Client: An aspartate on a helix of my target, a DUF2237 domain-containing protein from Ustilaginaceae, meets both chains of an antibody Fv. I want to understand what the surface around it asks of a binder.

Target: MDRPLNVFGRPLAQCGTNPITGFYRDGYCNTGPADGGSHTVAAVVSQKWLDYSASKGNDLRPMLSEGCSWCLCVSRWKQSLDAYKRGELAKDGVPKIKLQATHQRALDMVSIDDLKAFALDDASNTPNSASQDPANGGPIR

Starting Fv: VH: QVQLVQSGAEVKKPGSSVKVSCKASGYNFLDLIINWVRQAPGQGLEWIGQIDPEDGETNYNAKFQGRVTITVDKSTTTAYMELSSLRSEDTAVYFCAGLPVTSNTKRLHYWGQGTTVTVSS VL: DIQMTQSPSSLSASVGDRVTITCKASQDISYGLAWYQQKPGKAPKFLIYYTFILEWGVPDRFSGSGSGTDFTLTISSLQPEDFATYFCQQTLSTPLTFGQGTKLEIK

Structure prediction before any mutation:
């Protein structure tokens, strides 16, 4: 079992544990073949987004409030991005992204540039020099 | 689960036409851009063209423009590729392949088993 | 049209070897590259998209790297089932174009 990788090809960072998130409810935006929604986008939600997404049939307000970190279904994040591009949602209604915690498979549906446009973490950070060569077989870091 | 099942092998004479079918099963026929790719014996892969099954829009490799027609029948979830004015150089295995419309890359994710077309006198 | 050039055309290697195959695009395609494995008599099998993202069920000994015009497929420890022909494909635009293939033979 390989270590899950983020959009930079580095070990996937934790998204959040309060509330605990992720398809596997382990705090990571990890994914697998059983994850039909592709819960790969690590985001910090706003009240504006919570209300918007509820209006589109995705009501997370019973579980989440402003500022919560959550592993979003990539199509729901893309839905808000597209609404913003159409002028139907303000920019601050698109959830901000934790790039280091966003799984690389999000790139199947959204571009790295779109994710970067809403990033909370600095995409210009010096890459891990290889080299956290992970050969230890331990838990995901 | 998407499966692409193609029609059987064909032996054709030069100057004739061949029509190969590609039956898609599983969900989301309208979510797959159907591509056609051929492979001559011992050779690499050559893209022929594609069709969007939702609106029937096609895009052909210029090499085949004028000889190829790609169509769909939505009711049977089947795509067709017809190649006319066949030459011996058209002898190849013809594959259909599915490109998911939700992908932001043009990768050929699903492949049919291939149809051998032999053109000989 | 974007031309794809693979190298080498063929290579022989032993089980356990690290193998690299390169693919060069005639213009900048960013990360828009896919890799396929094809065994004799079979359709190509999709392995990697977006340069480095493995499809489900592809063993992690396979990896992809590169950007722009220069790309590499690596098999870190070659297994007997890995002998096949490998193709790259630019995924940026139509006409879709492929490298000419690299035949990998196991000694």
């Amino acid at each position: 079992m390989d270590r899950p990788l983020n959009v930079f090809g580095r070990p996937l960072a934790q998204c959040g544990t309060n509330p605990i998130t992720g398809f596997y409810r382990d705090g990571y935006c990890n994914t697998g073949p059983a994850d039909g929604g592709s819960h790969t986008v690590a985001a910090v939600v706003s009240q504006k987004w919570l209300d918007y997404s509820a209006s589109k049939g995705n009501d997370l307000r019973p579980m989440l409030s402003e500022g919560c970190s959550w592993c979003l279904c990539v199509s729901r994040w893309k839905q808000s991005l597209d609404a913003y591009k159409r002028g139907e949602l303000a920019k601050d209604g698109v959830p901000k992204i934790k790039l280091q915690a966003t799984h690389q498979r999000a790139l199947d549906m959204v571009s790295i540039d779109d994710l970067k446009a809403f990033a909370l973490d600095d995409a210009s950070n010096t890459p891990n020099s290889a080299s956290q060569d992970p050969a230890n077989g331990g838990p995901i870091r | 689960q998407v499966q692409l099942v193609q029609s059987g092998a064909e032996v054709k004479k030069p100057g004739s036409s061949v029509k190969v079918s590609c039956k898609a099963s599983g969900y989301n026929f309208l979510d797959l851009i159907i591509n056609w790719v051929r492979q001559a014996p011992g050779q690499g892969l050559e893209w022929i063209g594609q069709i969007d099954p939702e609106d029937g829009e096609t895009n052909y490799n210029a090499k085949f423009q004028g000889r190829v027609t790609i169509t769909v029948d939505k009711s049977t979830t089947t795509a067709y590729m017809e190649l006319s004015s066949l030459r011996s150089e058209d002898t190849a295995v013809y594959f259909c392949a599915g490109l998911p419309v939700t992908s932001n890359t043009k990768r050929l994710h699903y492949w049919g088993q291939g149809t051998t077309v032999t053109v000989s006198s | 049209d974007i031309q794809m050039t693979q190298s080498p055309s063929s290579l022989s290697a032993s089980v356990g070897d690290r193998v690299t195959i390169t693919c060069k695009a005639s213009q900048d395609i960013s990360y828009g590259l896919a890799w396929y494995q094809q065994k004799p008599g079979k359709a190509p099998k999709f392995l990697i998209y977006y340069t480095f993202i493995l499809e489900w069920g592809v063993p992690d000994r396979f990896s992809g790297s590169g950007s722009g015009t220069d790309f590499t497929l690596t098999i870190s420890s070659l297994q007997p089932e890995d002998f096949a022909t490998y193709f790259c494909q630019q995924t940026l635009s139509t006409p879709l174009t492929f490298g000419q293939g690299t035949k990998l033979e196991i000694k």

Consultant: That is target D108, numbering each chain sequentially rather than by an antibody scheme. All structures and binding outcomes here are computed estimates, not measurements. The VH CDR-H3 loop addresses target D108 through V110, while VL CDR-L2 lies against target Q104, R105 and L107 and a neighboring loop. Each variant is made from, and compared with, the best design so far, the incumbent.

Client: VH S103 hydrogen-bonds to target D108. VL F52 grazes target V7, Q104 and L107, and VL W56 rests against target T31, G32, P33 and R105. What is the expected outcome of VH S103→R / VL F52→Y / VL W56→N?

Consultant: Probably much diminished binding, and no reliable bound arrangement emerges. Arginine may crowd the serine's spot, and asparagine lacks tryptophan's broad face, but no single substitution can be blamed.

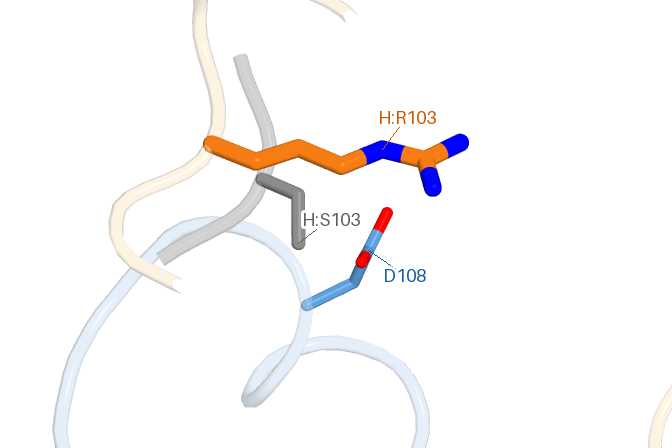
VH S103→R is overlaid on the earlier pose beside target D108, with the old side chain gray, the new one orange and the target blue. In every panel, a dashed line is a polar contact in that particular model; the text follows the consensus of the predictions, so the two can differ.

Client: VH V101 has no lasting contact, VH T102 brushes target D108 and M109, and VH R107 forms a salt bridge with D108. Which way does VH V101→Y / VH T102→Y / VH R107→G shift affinity?

Consultant: Downward; predicted affinity drops sharply. The Fv cannot be placed with confidence. Losing the bridge is a plausible cause, though glycine and two bulky rings could also reshape the loop.

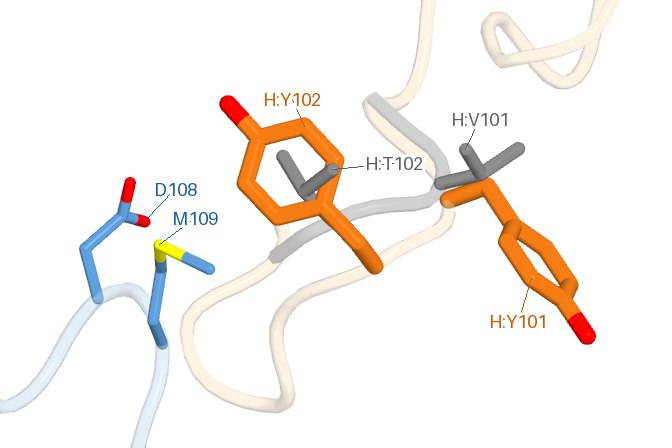
VH V101→Y / VH T102→Y is overlaid on the earlier pose near target D108 and M109.

Client: VH S103 and framework residue VL Y49 both touch target D108, and VL E55 pairs with target R105. Does VH S103→D / VL Y49→K / VL E55→G strengthen the hold?

Consultant: No, predicted binding gets far weaker, with no dependable complex to inspect. The new aspartate may repel target D108, lysine gives up aromatic packing, and glycine cannot form the salt bridge.

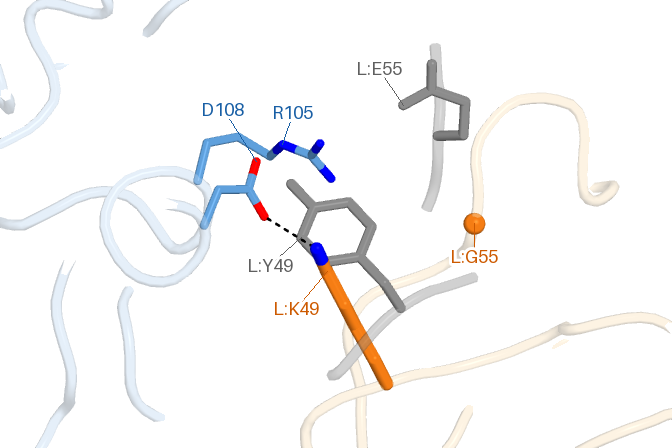
VL Y49→K / VL E55→G appears with target R105 and D108.

Client: What's the verdict on VH R107→Y alone, replacing the arginine that bridges to target D108?

Consultant: Unfavorable: weaker predicted binding. Tyrosine hydrogen-bonds to D108, and VL Y49 gains contact with target R105. A neutral hydroxyl apparently cannot make up for a positive charge facing the carboxylate.

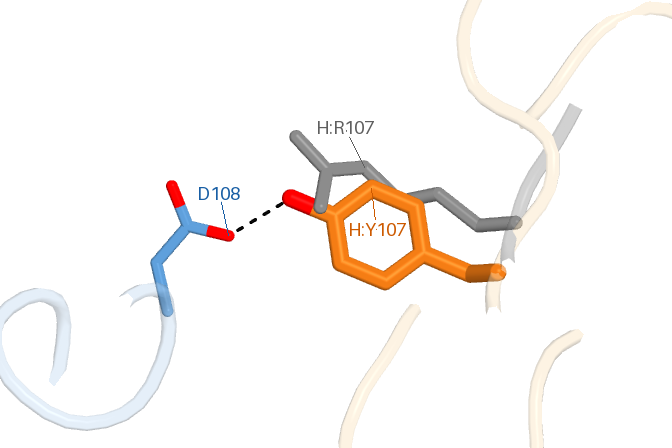
VH R107→Y is shown beside target D108.

Client: VH T102 only skims target D108 and M109, while VL L92 and T94 in CDR-L3 have no stable contacts. Is VH T102→Y / VL L92→K / VL T94→Y a better binder than the incumbent?

Consultant: No, they're predicted to be on par. VH Y102 skims the same residues and the VL pair stays unengaged, which probably explains the tolerance. The starting design remains the incumbent.

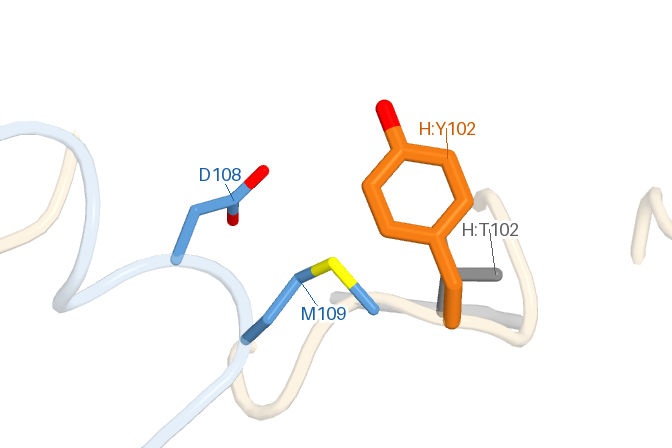
VH T102→Y is drawn with target D108 and M109.

Client: What should I expect from VH R107→S / VH L108→F / VL S93→D? Of the old residues, only the arginine steadily engages the target, at D108.

Consultant: Probably greatly diminished binding, without a trustworthy docking arrangement. Serine is short and uncharged, so a lost salt bridge again fits, although the other substitutions may contribute.

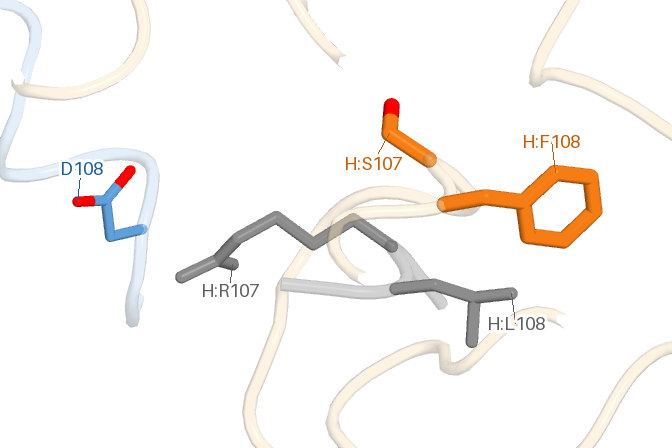
VH R107→S / VH L108→F appears with target D108.

Client: VH N104 shares a backbone-to-backbone hydrogen bond with target D108, leans on M109 and hydrogen-bonds to the V110 backbone. Predict the direction for VH N104→I.

Consultant: Upward; affinity likely rises, and this variant becomes the incumbent. The pose shifts. Isoleucine keeps the backbone bond to target D108, loses the bond to V110, and nestles against M109, V110 and S111. A branched hydrocarbon seems to suit this largely nonpolar patch better than an amide does.

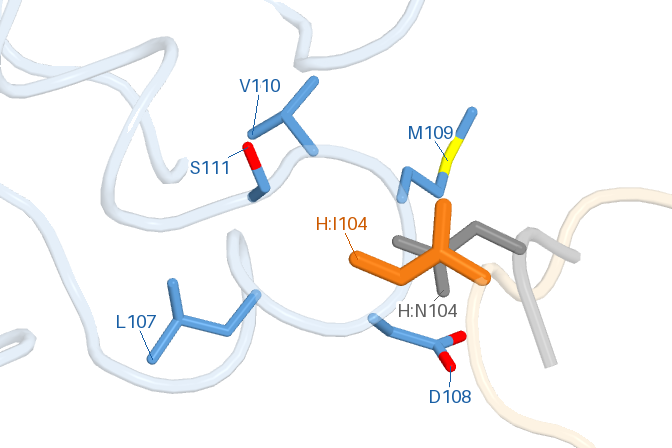
VH N104→I is shown with target L107, D108, M109, V110 and S111.

Client: In this incumbent, VH L99 has no persistent contact, VH T102 lies against target M109, and VL F52 lightly touches target V7, Q104 and L107. Does VH L99→R / VH T102→K / VL F52→W tighten the grip?

Consultant: No, predicted binding stays roughly where it was, so none of these is kept. In a shifted pose, VH K102 still meets target M109, VL W52 hydrogen-bonds to target Q104 and presses on L107, and VH S103 gains a bond to the target D108 backbone. The contacts don't explain why no gain follows.

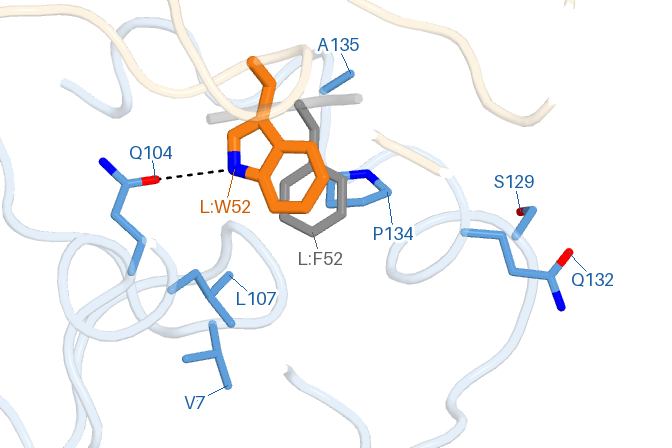
VL F52→W is drawn among target residues including V7, Q104 and L107.

Client: VH S103 bonds to target D108, VL Y50 covers target L107, and VL I53 sits against target Q104 and L107. What's the verdict on VH S103→N / VL Y50→N / VL I53→V?

Consultant: Unfavorable: much weaker predicted binding, and no convincing placement. Shrinking two neighbors of target L107 may uncover that leucine, or asparagine may fit poorly at VH 103. The effects can't be separated.

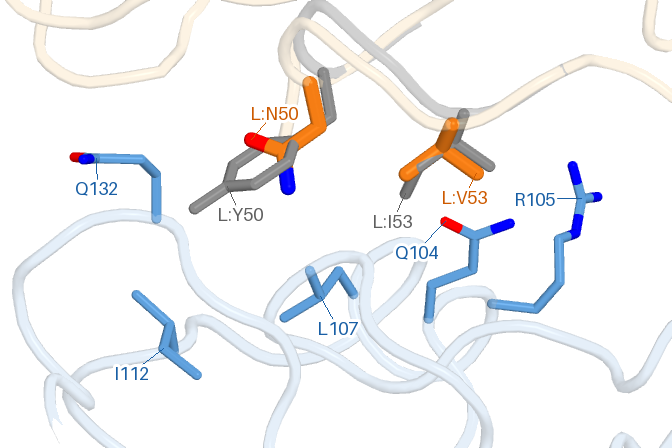
VL Y50→N / VL I53→V appears with target Q104, R105, L107, I112 and Q132.

Client: VH I104 has its backbone bond to target D108 and its side chain against M109, V110 and S111. Is the VH I104→G variant better than the incumbent?

Consultant: No, it's predicted to be a far poorer binder, with its position on the target unresolved. Glycine could in principle keep the backbone bond, so the missing side chain or a floppier loop is the likely cause.

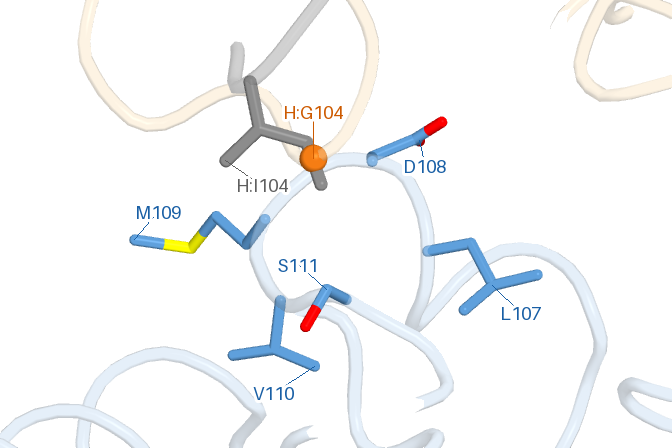
VH I104→G is shown with target L107 through S111.

Client: What outcome do you expect from VH L99→R by itself, given that the leucine makes no regular contact?

Consultant: Probably unchanged binding, so the incumbent stays. The pose moves, but arginine finds no steady partner either, suggesting this position contributes little directly.

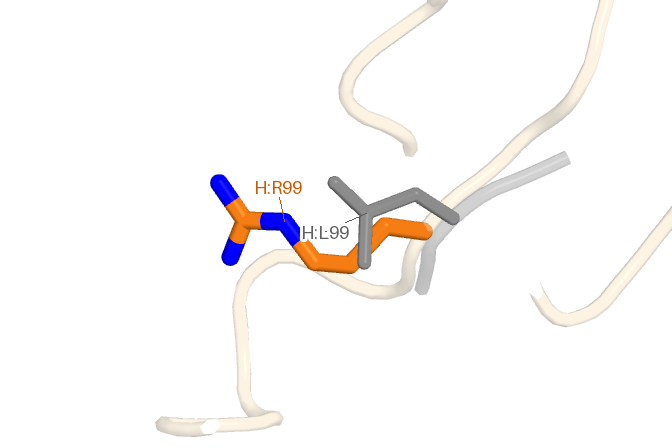
VH L99→R is shown with no target residue near enough to draw.

Client: VL I53 lies against target Q104 and L107. Where does VL I53→H send affinity?

Consultant: Downward; it likely falls a long way, and no credible complex forms in the prediction. A flat, polar ring probably fits badly where a branched aliphatic side chain meets the helix.

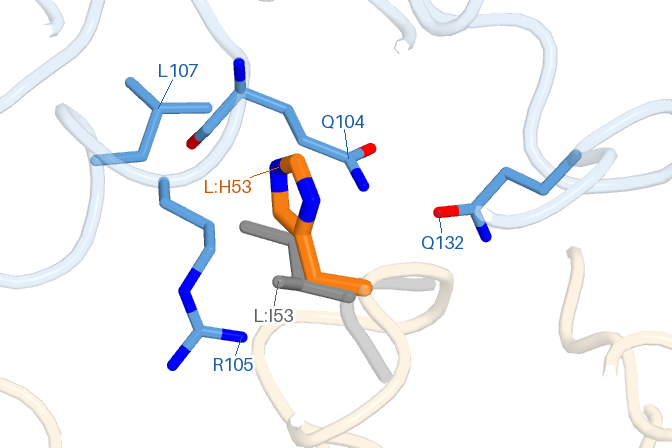
VL I53→H is overlaid on the earlier pose with target Q104, R105, L107 and Q132.

Client: VH S103, I104 and R107 all engage target D108, and the isoleucine also covers target M109 through S111. Does VH S103→Y / VH I104→Y / VH R107→N strengthen binding?

Consultant: No, it is expected to weaken severely, and the bound geometry is uncertain. Two large rings may overfill the space while asparagine removes the charge that complements target D108.

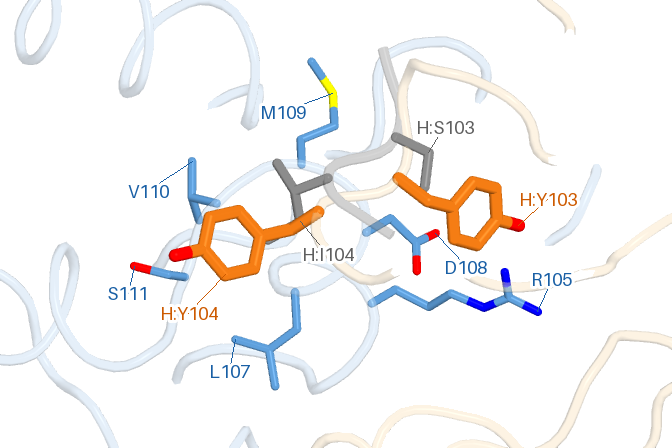
VH S103→Y / VH I104→Y appears with target R105 and L107 through S111.

Client: VH T102 rests on target M109, VL F52 grazes target V7, Q104 and L107, and VL I53 contacts the latter two. What's the verdict on VH T102→K / VL F52→W / VL I53→V?

Consultant: Favorable: stronger predicted binding, and all three substitutions carry forward. The pose shifts. VL W52 hydrogen-bonds to the target V7 backbone and lies on L107, VL V53 keeps contact with target Q104, and VH K102 merely brushes target D108 and M109. Elsewhere, VH S103 adds a bond to the target D108 backbone, VL Y31 settles against target I112, and VL Y50 bonds to that residue's backbone.

The same lysine and tryptophan give no predicted gain alongside VH L99→R, so perhaps the smaller valine lets the tryptophan seat differently. Valine also appears in a much poorer variant, however, and is never tried alone, so the credit goes to the combination.

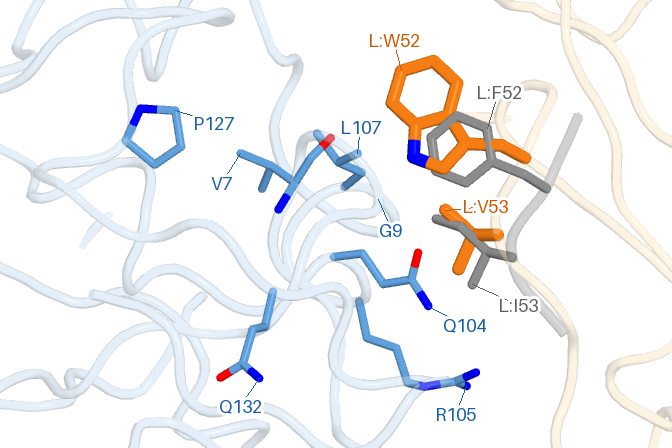
VL F52→W / VL I53→V is drawn among target residues including V7, Q104, R105 and L107.

Client: Which design comes out best overall?

Consultant: The one carrying VH T102→K / VH N104→I / VL F52→W / VL I53→V. It is predicted to bind far better than the start, with moderate confidence in its modelled interface.

Final Fv: VH: QVQLVQSGAEVKKPGSSVKVSCKASGYNFLDLIINWVRQAPGQGLEWIGQIDPEDGETNYNAKFQGRVTITVDKSTTTAYMELSSLRSEDTAVYFCAGLPVKSITKRLHYWGQGTTVTVSS VL: DIQMTQSPSSLSASVGDRVTITCKASQDISYGLAWYQQKPGKAPKFLIYYTWVLEWGVPDRFSGSGSGTDFTLTISSLQPEDFATYFCQQTLSTPLTFGQGTKLEIK

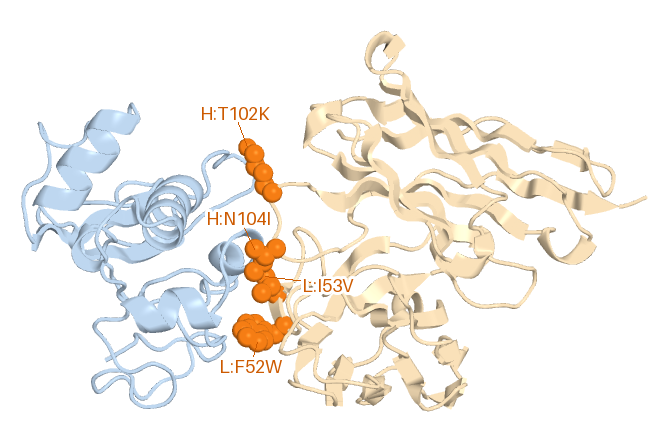
The whole final complex shows the target in pale blue and the binder in pale orange, with side chains that differ from the start as orange spheres.

Client: What does this target want from a binder?

Consultant: The predictions favor surrounding target D108 with a positive charge at VH 107, a backbone hydrogen bond from VH 104 and probably a small hydroxyl at VH 103. They favor a branched hydrophobic side chain at VH 104, against target M109 through S111. Along target Q104 and L107, they favor an aliphatic residue at VL 53, with valine beside VL W52 in the best combination.

The best design also keeps VL Y31, Y49, Y50 and W56 for aromatic packing and VL E55 opposite target R105, though none is tested singly. VH 99 and 102 and VL 92 and 94 appear tolerant of the substitutions tried.

The predictions argue against neutralizing VH R107, putting glycine at VH 104 or placing histidine at VL 53. Larger or acidic residues at VH 103 also look risky, though that evidence comes only from combined substitutions.